Q: The target is an IPT/TIG domain-containing protein from Nocardia: MESAGPQSESGHLPVQRKNLHRTRRHRPTITSISPTSGPTTGGNSVTISGAGFTGPLTVRFGSTATTFTIDSATQITAVAPGGSGAMQVTVTGSGGTSNGLTYTYV

The starting binder is a nanobody, numbered sequentially along its chain: QVQLQESGGGLVQAGGSLRLSCAGSGRTSSIKLTAWFRQAPGKEREFVSSINFRNSYTVYRDSVKGRFTIARDNAANAVYLQMNSLKPEDTAVYYCAALDSVTKRLYWGQGTQVTVSS

The predicted pose of the binder on its target:
Amino acid sequence: MESAGPQSESGHLPVQRKNLHRTRRHRPTITSISPTSGPTTGGNSVTISGAGFTGPLTVRFGSTATTFTIDSATQITAVAPGGSGAMQVTVTGSGGTSNGLTYTYV
Amino acid sequence: QVQLQESGGGLVQAGGSLRLSCAGSGRTSSIKLTAWFRQAPGKEREFVSSINFRNSYTVYRDSVKGRFTIARDNAANAVYLQMNSLKPEDTAVYYCAALDSVTKRLYWGQGTQVTVSS
Repeated sequence: MESAGPQSESGHLPVQRKNLHRTRRHRPTITSISPTSGPTTGGNSVTISGAGFTGPLTVRFGSTATTFTIDSATQITAVAPGGSGAMQVTVTGSGGTSNGLTYTYV
Repeated sequence: QVQLQESGGGLVQAGGSLRLSCAGSGRTSSIKLTAWFRQAPGKEREFVSSINFRNSYTVYRDSVKGRFTIARDNAANAVYLQMNSLKPEDTAVYYCAALDSVTKRLYWGQGTQVTVSS
């Protein structure tokens, strides 16, 4: 079926390839954290690098929310909470929750 | 060098309220974030709430949202935590922490005991 030209993505089916501007609510992404490990007591700073760090955000180590500053759209400084084991660090904004990076409690 | 002093802890019945204060002194010009943490016996220290001085953005641990309110005193170098509808599980030593935005170093107070009886 060769559907309506601007409604298709195949080859030149551009409707399904239309520029989808609905992505204005982008989820954050994280590309690195430093350090990647720290004490089980927490209370140390962790720098989170990435993109989309705008608006109201939440930072979690595993399921544990913590405090942070938004340094720029690409950098957050967070305070590691207490914890144990290996935990995924995530940033959640209006567009959703980022990928995770592993923080290891030692 | 930054010194932090907490006050306002005490014993309260479940359902009651307390207001904690965190007073900062010393070289506080680089401090742009103040937070409350708590530690119960035998548990790790956990985040409770924070306020960003630059934009007044606040963050709360999920279990305290709607019950606790953090605010900065505009005239004083102080932050307080209003704790309402207190539960026995809120029993802990509450610590104030300040983050130096330049060095990324945290400064901690000595803590204030909050005890919530059933």

Where is the site?

A: It covers the target's strand residues G43, N44, S45, T67, F68, T69, D71, Q75, T77 and V79, and its loop residues T41, A65, T66 and P81 through S84. None of these binders has been made or assayed, so structures and outcomes alike are predictions.

Q: Call the best design so far the template. What does K32->D/R54->N/S56->G do to the starting one?

A: It comes out behind in the prediction. The changes remove two positive charges from CDR1 and CDR2 and add a negative one, but neither design can be placed reliably on the target, so contacts offer no explanation.

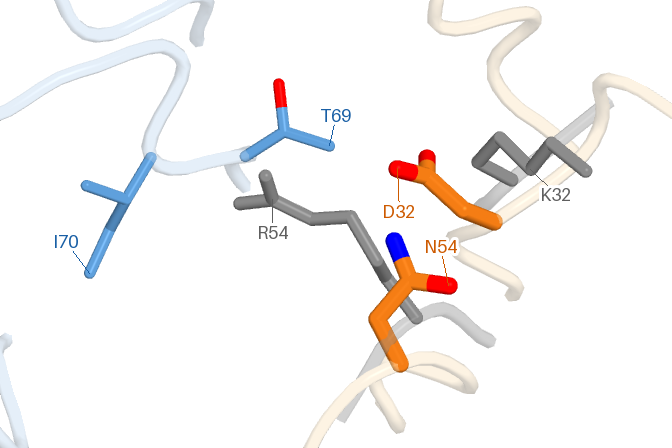
Binder changes R54->N and K32->D, with old side chains gray, new ones orange, and target T69 and I70 blue. The close-ups each come from a single predicted structure, whose polar contacts are dashed; some don't hold up in repeat predictions, and the text doesn't count them.

Q: What about Y57->F/L99->Y?

A: That pair is computed to be unfavorable. CDR2 loses a hydroxyl and CDR3 gains an aromatic ring. With no settled pose before or after, the cause is unclear.

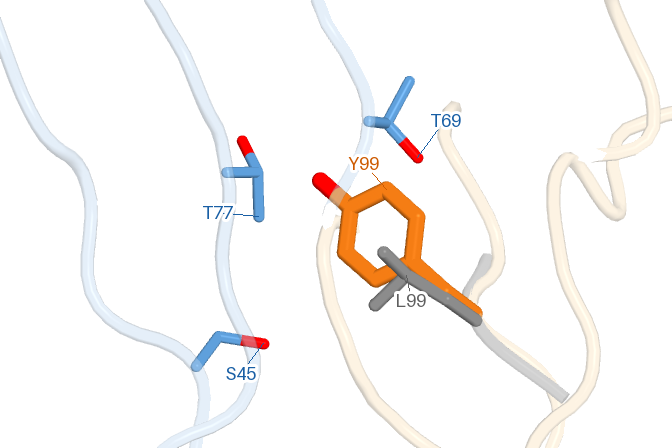
Binder change L99->Y with target S45, T69 and T77.

Q: And A35->G/V59->H/L99->I?

A: This variant also falls behind in the prediction. It alters all three CDRs, and its position on the target remains too uncertain to blame any one change.

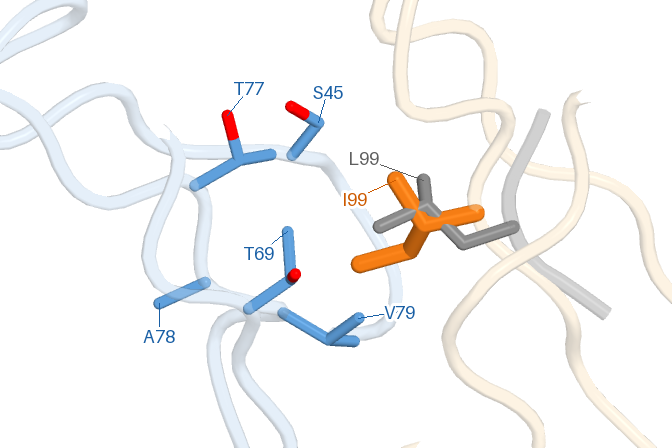
Binder change L99->I with target S45, T69, T77 and V79.

Q: How does S50->G/V59->K fare?

A: It comes out about level in the prediction, so the starting design remains the template. CDR2 gives up a hydroxyl and takes on a positive charge, still without a dependable pose.

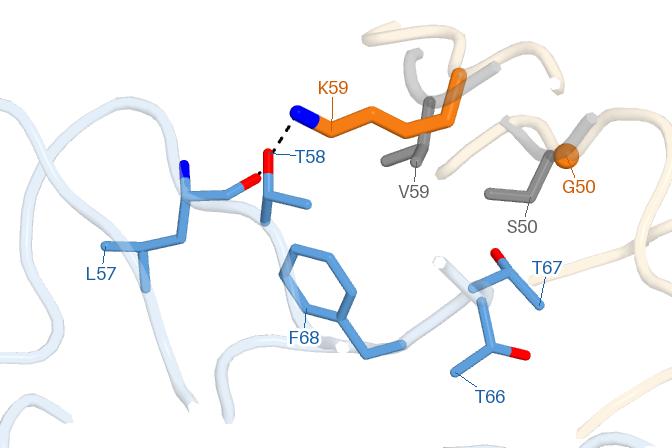
Binder changes V59->K and S50->G with target L57, T58, T66, T67 and F68.

Q: What happens with R54->K/L106->V?

A: It comes out far ahead in the prediction and becomes the template. The binder now has a well-defined pose, with its V106, in CDR3, resting against target S45 and V79. Its K54, in CDR2, makes no lasting contact. Valine is shorter than leucine and may let CDR3 sit closer to the strands, although the two changes arrive together and the credit cannot be divided.

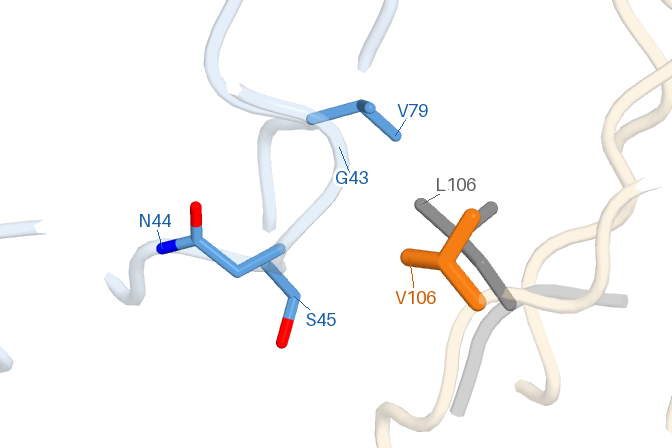
Binder change L106->V with target G43, N44, S45 and V79.

Q: From there, what does S101->N/R105->Q do?

A: It is computed to be roughly neutral and is not kept. Neither original CDR3 residue holds on to the target, nor does the new Q105. Binder N101 gains hydrogen bonds to target T69 and D71, but binder L99 loses its packing against target T69, and binder K104 against target T77. The gains and losses may cancel.

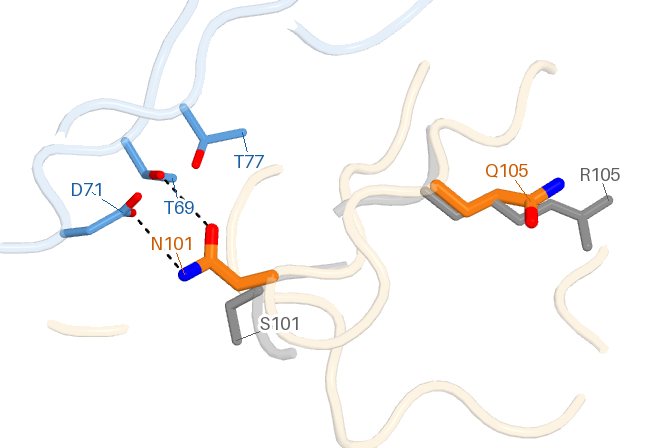
Binder changes S101->N and R105->Q with target T69, D71 and T77.

Q: What about K32->A/N52->M/S56->G?

A: This is computed to be favorable, and all three changes carry forward. Binder A32 grazes target T69, where lysine had no stable contact. Binder position 52 trades a faint touch on target T69 for one on F68, and position 56 stays unengaged. Such light contacts do not explain the gain.

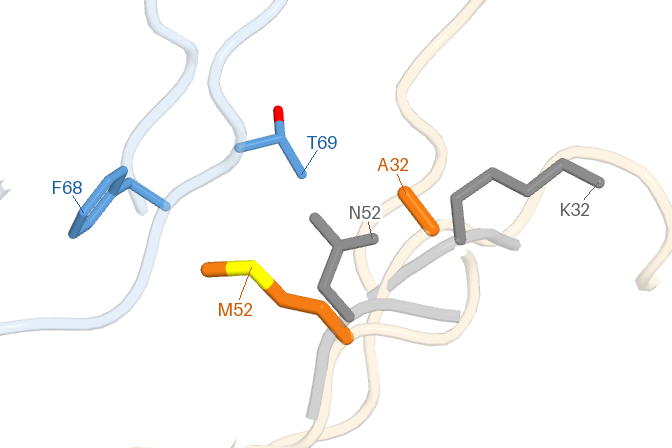
Binder changes N52->M and K32->A with target F68 and T69.

Q: How does L33->S/V106->L compare?

A: It lands far behind in the prediction. In CDR1, binder L33 lies against target F68 and T69, whereas serine only brushes T67 and F68. Binder L106 keeps target V79 but loses S45. The pose moves: binder S50, M52 and Y57 gain packing on target T67, F68 and P56 respectively, while in the framework F37 loses target V79, and E44 and R45 lose target G82. The new CDR2 contacts apparently cannot make up for the losses.

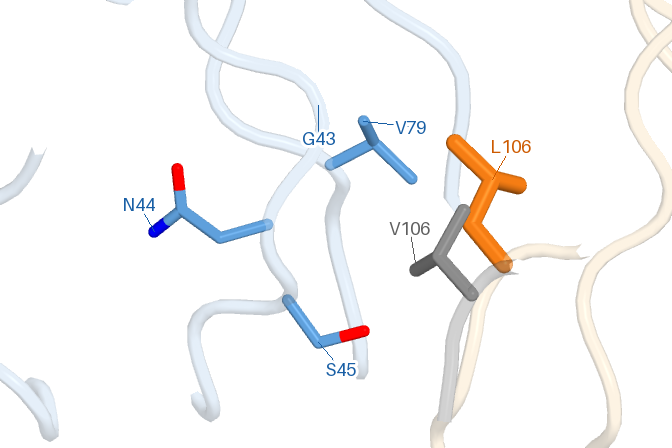
Binder change V106->L with target G43, N44, S45 and V79.

Q: And L33->T/L99->K?

A: The pair is computed to be strongly unfavorable. In the template, binder L33 covers target F68 and T69, and binder L99 meets target T77; the variant has no reliable pose. A smaller polar residue and a charged one are plausibly poor substitutes for leucines lying on uncharged surface.

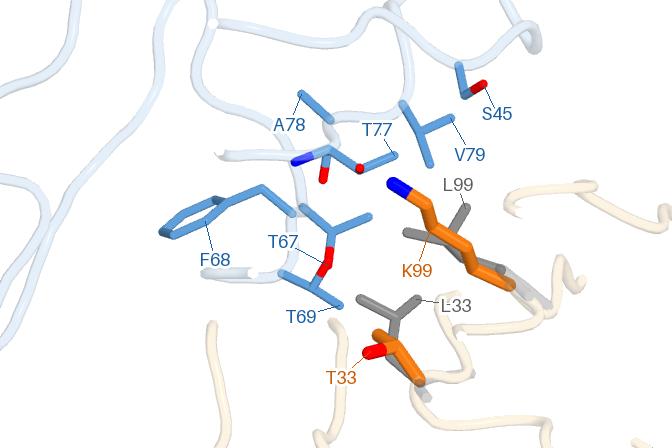
Binder changes L99->K and L33->T, overlaid on the template's pose, with target F68, T69, T77 and V79.

Q: What does L33->W/K104->G give?

A: It comes out far behind in the prediction, with no clear placement on the target. Binder K104, in CDR3, has a backbone hydrogen bond to target S45, a salt bridge to D71, and both a hydrogen bond and packing with T77. Glycine removes that whole side chain, while tryptophan may be too bulky where binder L33 meets target F68 and T69. Either could be responsible.

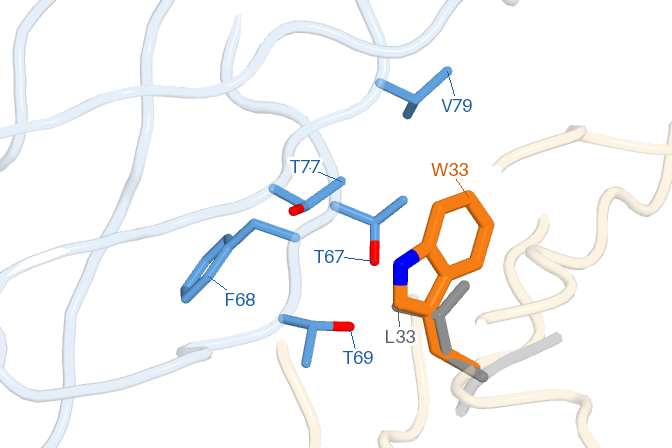
Binder change L33->W with target T67, F68, T69, T77 and V79.

Q: What about L33->N/S50->A/S101->G?

A: This variant is computed to be very unfavorable. Binder N33 replaces leucine's packing with hydrogen bonds to target T67 and the F68 backbone. Binder A50 lies against target T67 but lacks serine's hydrogen bond to it, and position 101 stays unengaged. Binder F37 moves from target T67 and V79 to P81, and binder V106 loses target S45. New framework contacts with target T40 and A65 seem not to compensate for the disturbed center.

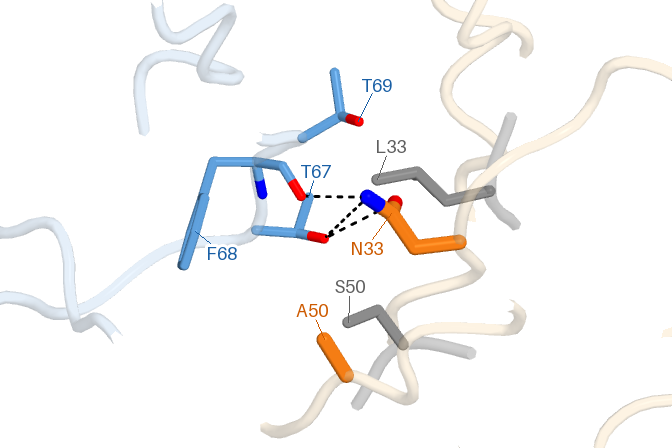
Binder changes L33->N and S50->A with target T67, F68 and T69.

Q: How does L33->I/L99->Y/V106->I do?

A: The prediction puts it far behind. The template's three residues rest on target F68 and T69, on T77, and on S45 and V79 respectively, and replacing them leaves no trustworthy pose. All three replacements are largely hydrophobic, which suggests that shape matters as well as greasiness.

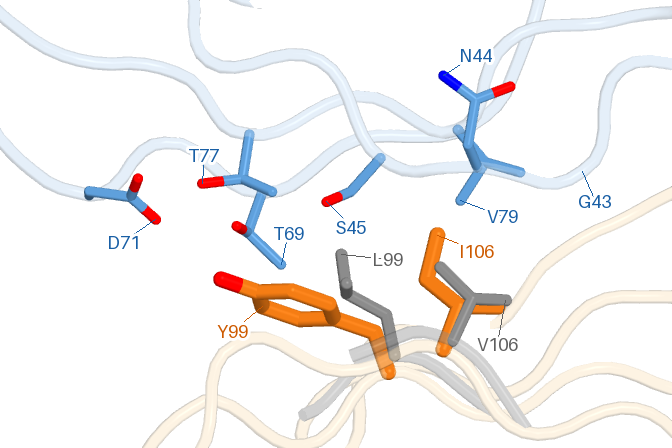
Binder changes L99->Y and V106->I, overlaid on the template's pose, with target S45, T69, T77 and V79.

Q: And L33->Y/A35->G/V106->N?

A: It is computed to be heavily unfavorable, and the pose becomes uncertain. Tyrosine adds bulk where leucine met target F68 and T69, glycine removes the methyl resting on target T67, and asparagine puts a polar amide where valine met target S45 and V79. Any of these might spoil the fit.

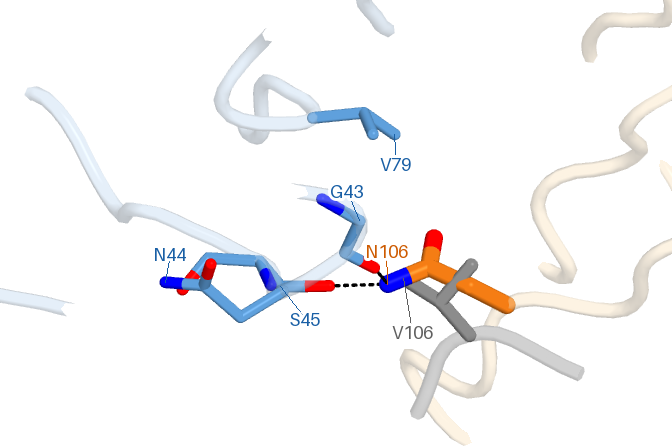
Binder change V106->N with target G43, N44, S45 and V79.

Q: What happens with L33->N/L99->M?

A: It comes out behind in the prediction. Binder N33 again swaps packing for hydrogen bonds to target T67 and the F68 backbone. Binder M99 keeps target T77 and also reaches F68, T69 and V79, while binder F47 and M52 gain packing on target A65 and F68. The added contacts bring no net benefit, perhaps because burying an amide in place of leucine costs too much.

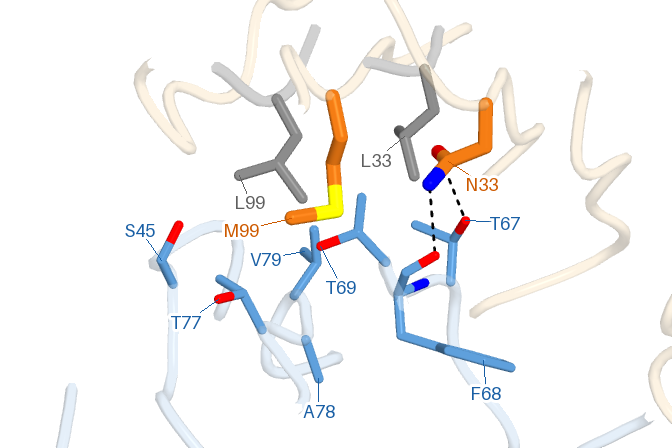
Binder changes L99->M and L33->N with target T67, F68, T69, T77 and V79.

Q: What about N55->S/Y57->D?

A: This pair comes out ahead in the prediction and joins the template. Neither CDR2 position has a persistent target contact before or after. An aromatic ring gives way to a small acidic group, but the contacts do not show why the variant gains.

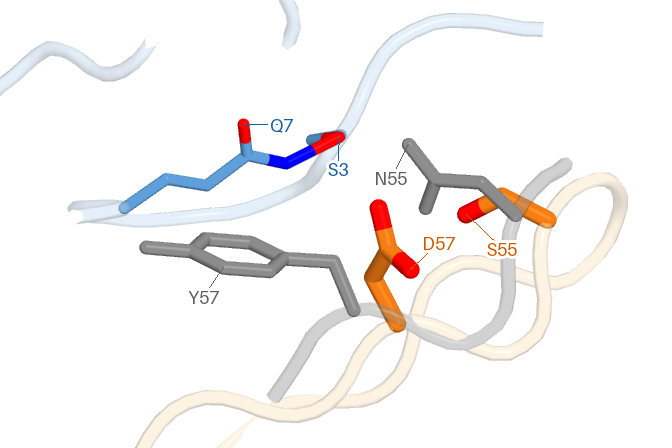
Binder changes Y57->D and N55->S with target S3 and Q7.

Q: How does K54->G/D57->R compare?

A: It is computed to make little difference, and the template stays. Binder position 54 remains free of stable contacts, and R57 just skims target P56 and L57, where aspartate had no regular partner. This argues against a specific need for negative charge at binder position 57.

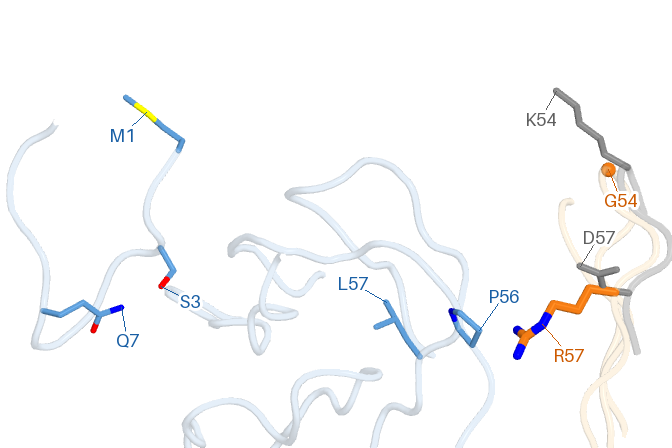
Binder changes D57->R and K54->G with target S3, Q7, P56 and L57.

Q: What does D57->Y/V106->L do?

A: It trails far behind in the prediction. Binder Y57 picks up only a glancing contact with target P6. At binder position 106, leucine lies against target G43 and V79, where valine met S45 and V79, so the longer side chain seems to seat differently.

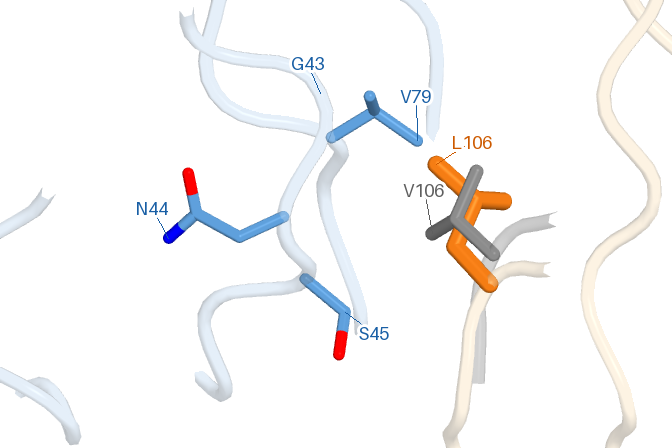
Binder change V106->L with target G43, N44, S45 and V79.

Q: And M52->N/V106->L?

A: That too is computed to be strongly unfavorable. Binder M52 has no lasting contact in this template, and asparagine only grazes target T69. Binder L106 again exchanges target S45 for G43, making it the likelier cause.

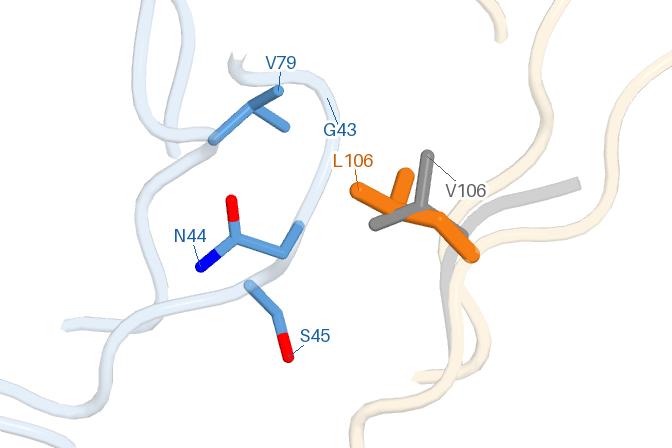
Target G43, N44, S45 and V79 around binder change V106->L.

Q: What about K54->Y/V106->L?

A: It comes out far behind in the prediction. Binder K54 has no stable contact to lose, whereas V106 sits on target S45 and V79, and the variant cannot be placed reliably. Leucine never returns to position 106 alone, but it accompanies a large loss with each different partner, which suggests that this spot needs valine's compact shape.

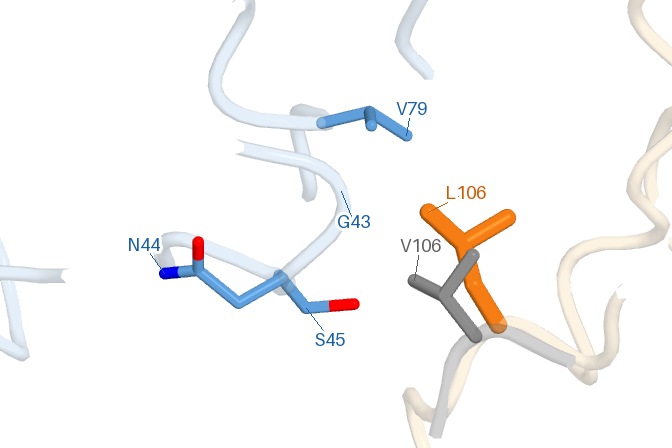
Binder change V106->L alongside target G43, N44, S45 and V79.

Q: Which design is best overall?

A: The template carrying K32->A/N52->M/R54->K/N55->S/S56->G/Y57->D/L106->V. It comes out far ahead of the start in the prediction, with a confidently modelled interface.

Its sequence is: QVQLQESGGGLVQAGGSLRLSCAGSGRTSSIALTAWFRQAPGKEREFVSSIMFKSGDTVYRDSVKGRFTIARDNAANAVYLQMNSLKPEDTAVYYCAALDSVTKRVYWGQGTQVTVSS

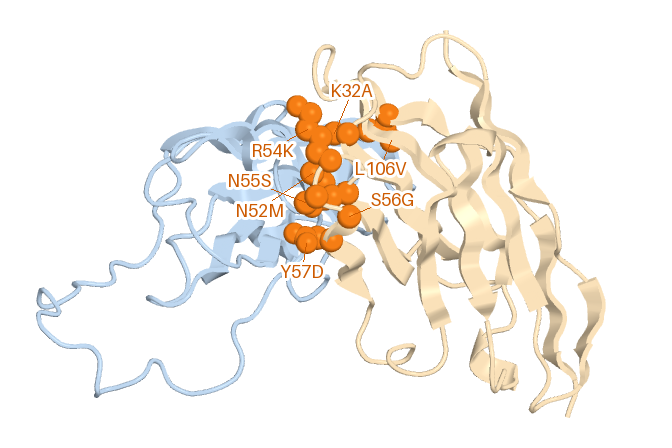
The whole complex, with the target pale blue, the binder pale orange, and side chains that differ from the start as orange spheres.

Q: What does this target want from a binder?

A: The predictions favor close-fitting nonpolar side chains against its threonine-rich strands, supported by a few polar contacts. In CDR3, that means V106 on target S45 and V79, L99 on target T77, and the long, positive K104 linking target D71, T77 and S45. Target T67 takes small partners: binder A35 for packing and S50 for a hydrogen bond.

The framework carries much of the modelled interface, though no variant tests it. Its aromatic F37 lies on target T67 and V79, and its F47 on target T66 and T67. Binder W108 rests on target G43 and hydrogen-bonds to that backbone. Binder E44 lies against target G82 and G83, and binder R45 forms a backbone-to-backbone hydrogen bond with target G82.

The predictions also favor keeping binder L33. It meets target F68 and T69 in an earlier template, and every variant replacing it falls behind, although it is never changed alone and is not among the best design's main contacts. Binder positions 54 and 57 appear more tolerant.

They argue against larger or polar residues at binder position 106, aromatic or charged ones at 99, and removing the lysine at 104, with the caution that all of these come in combination with other changes. They give no reward here for new hydrogen bonds that come at the expense of existing packing.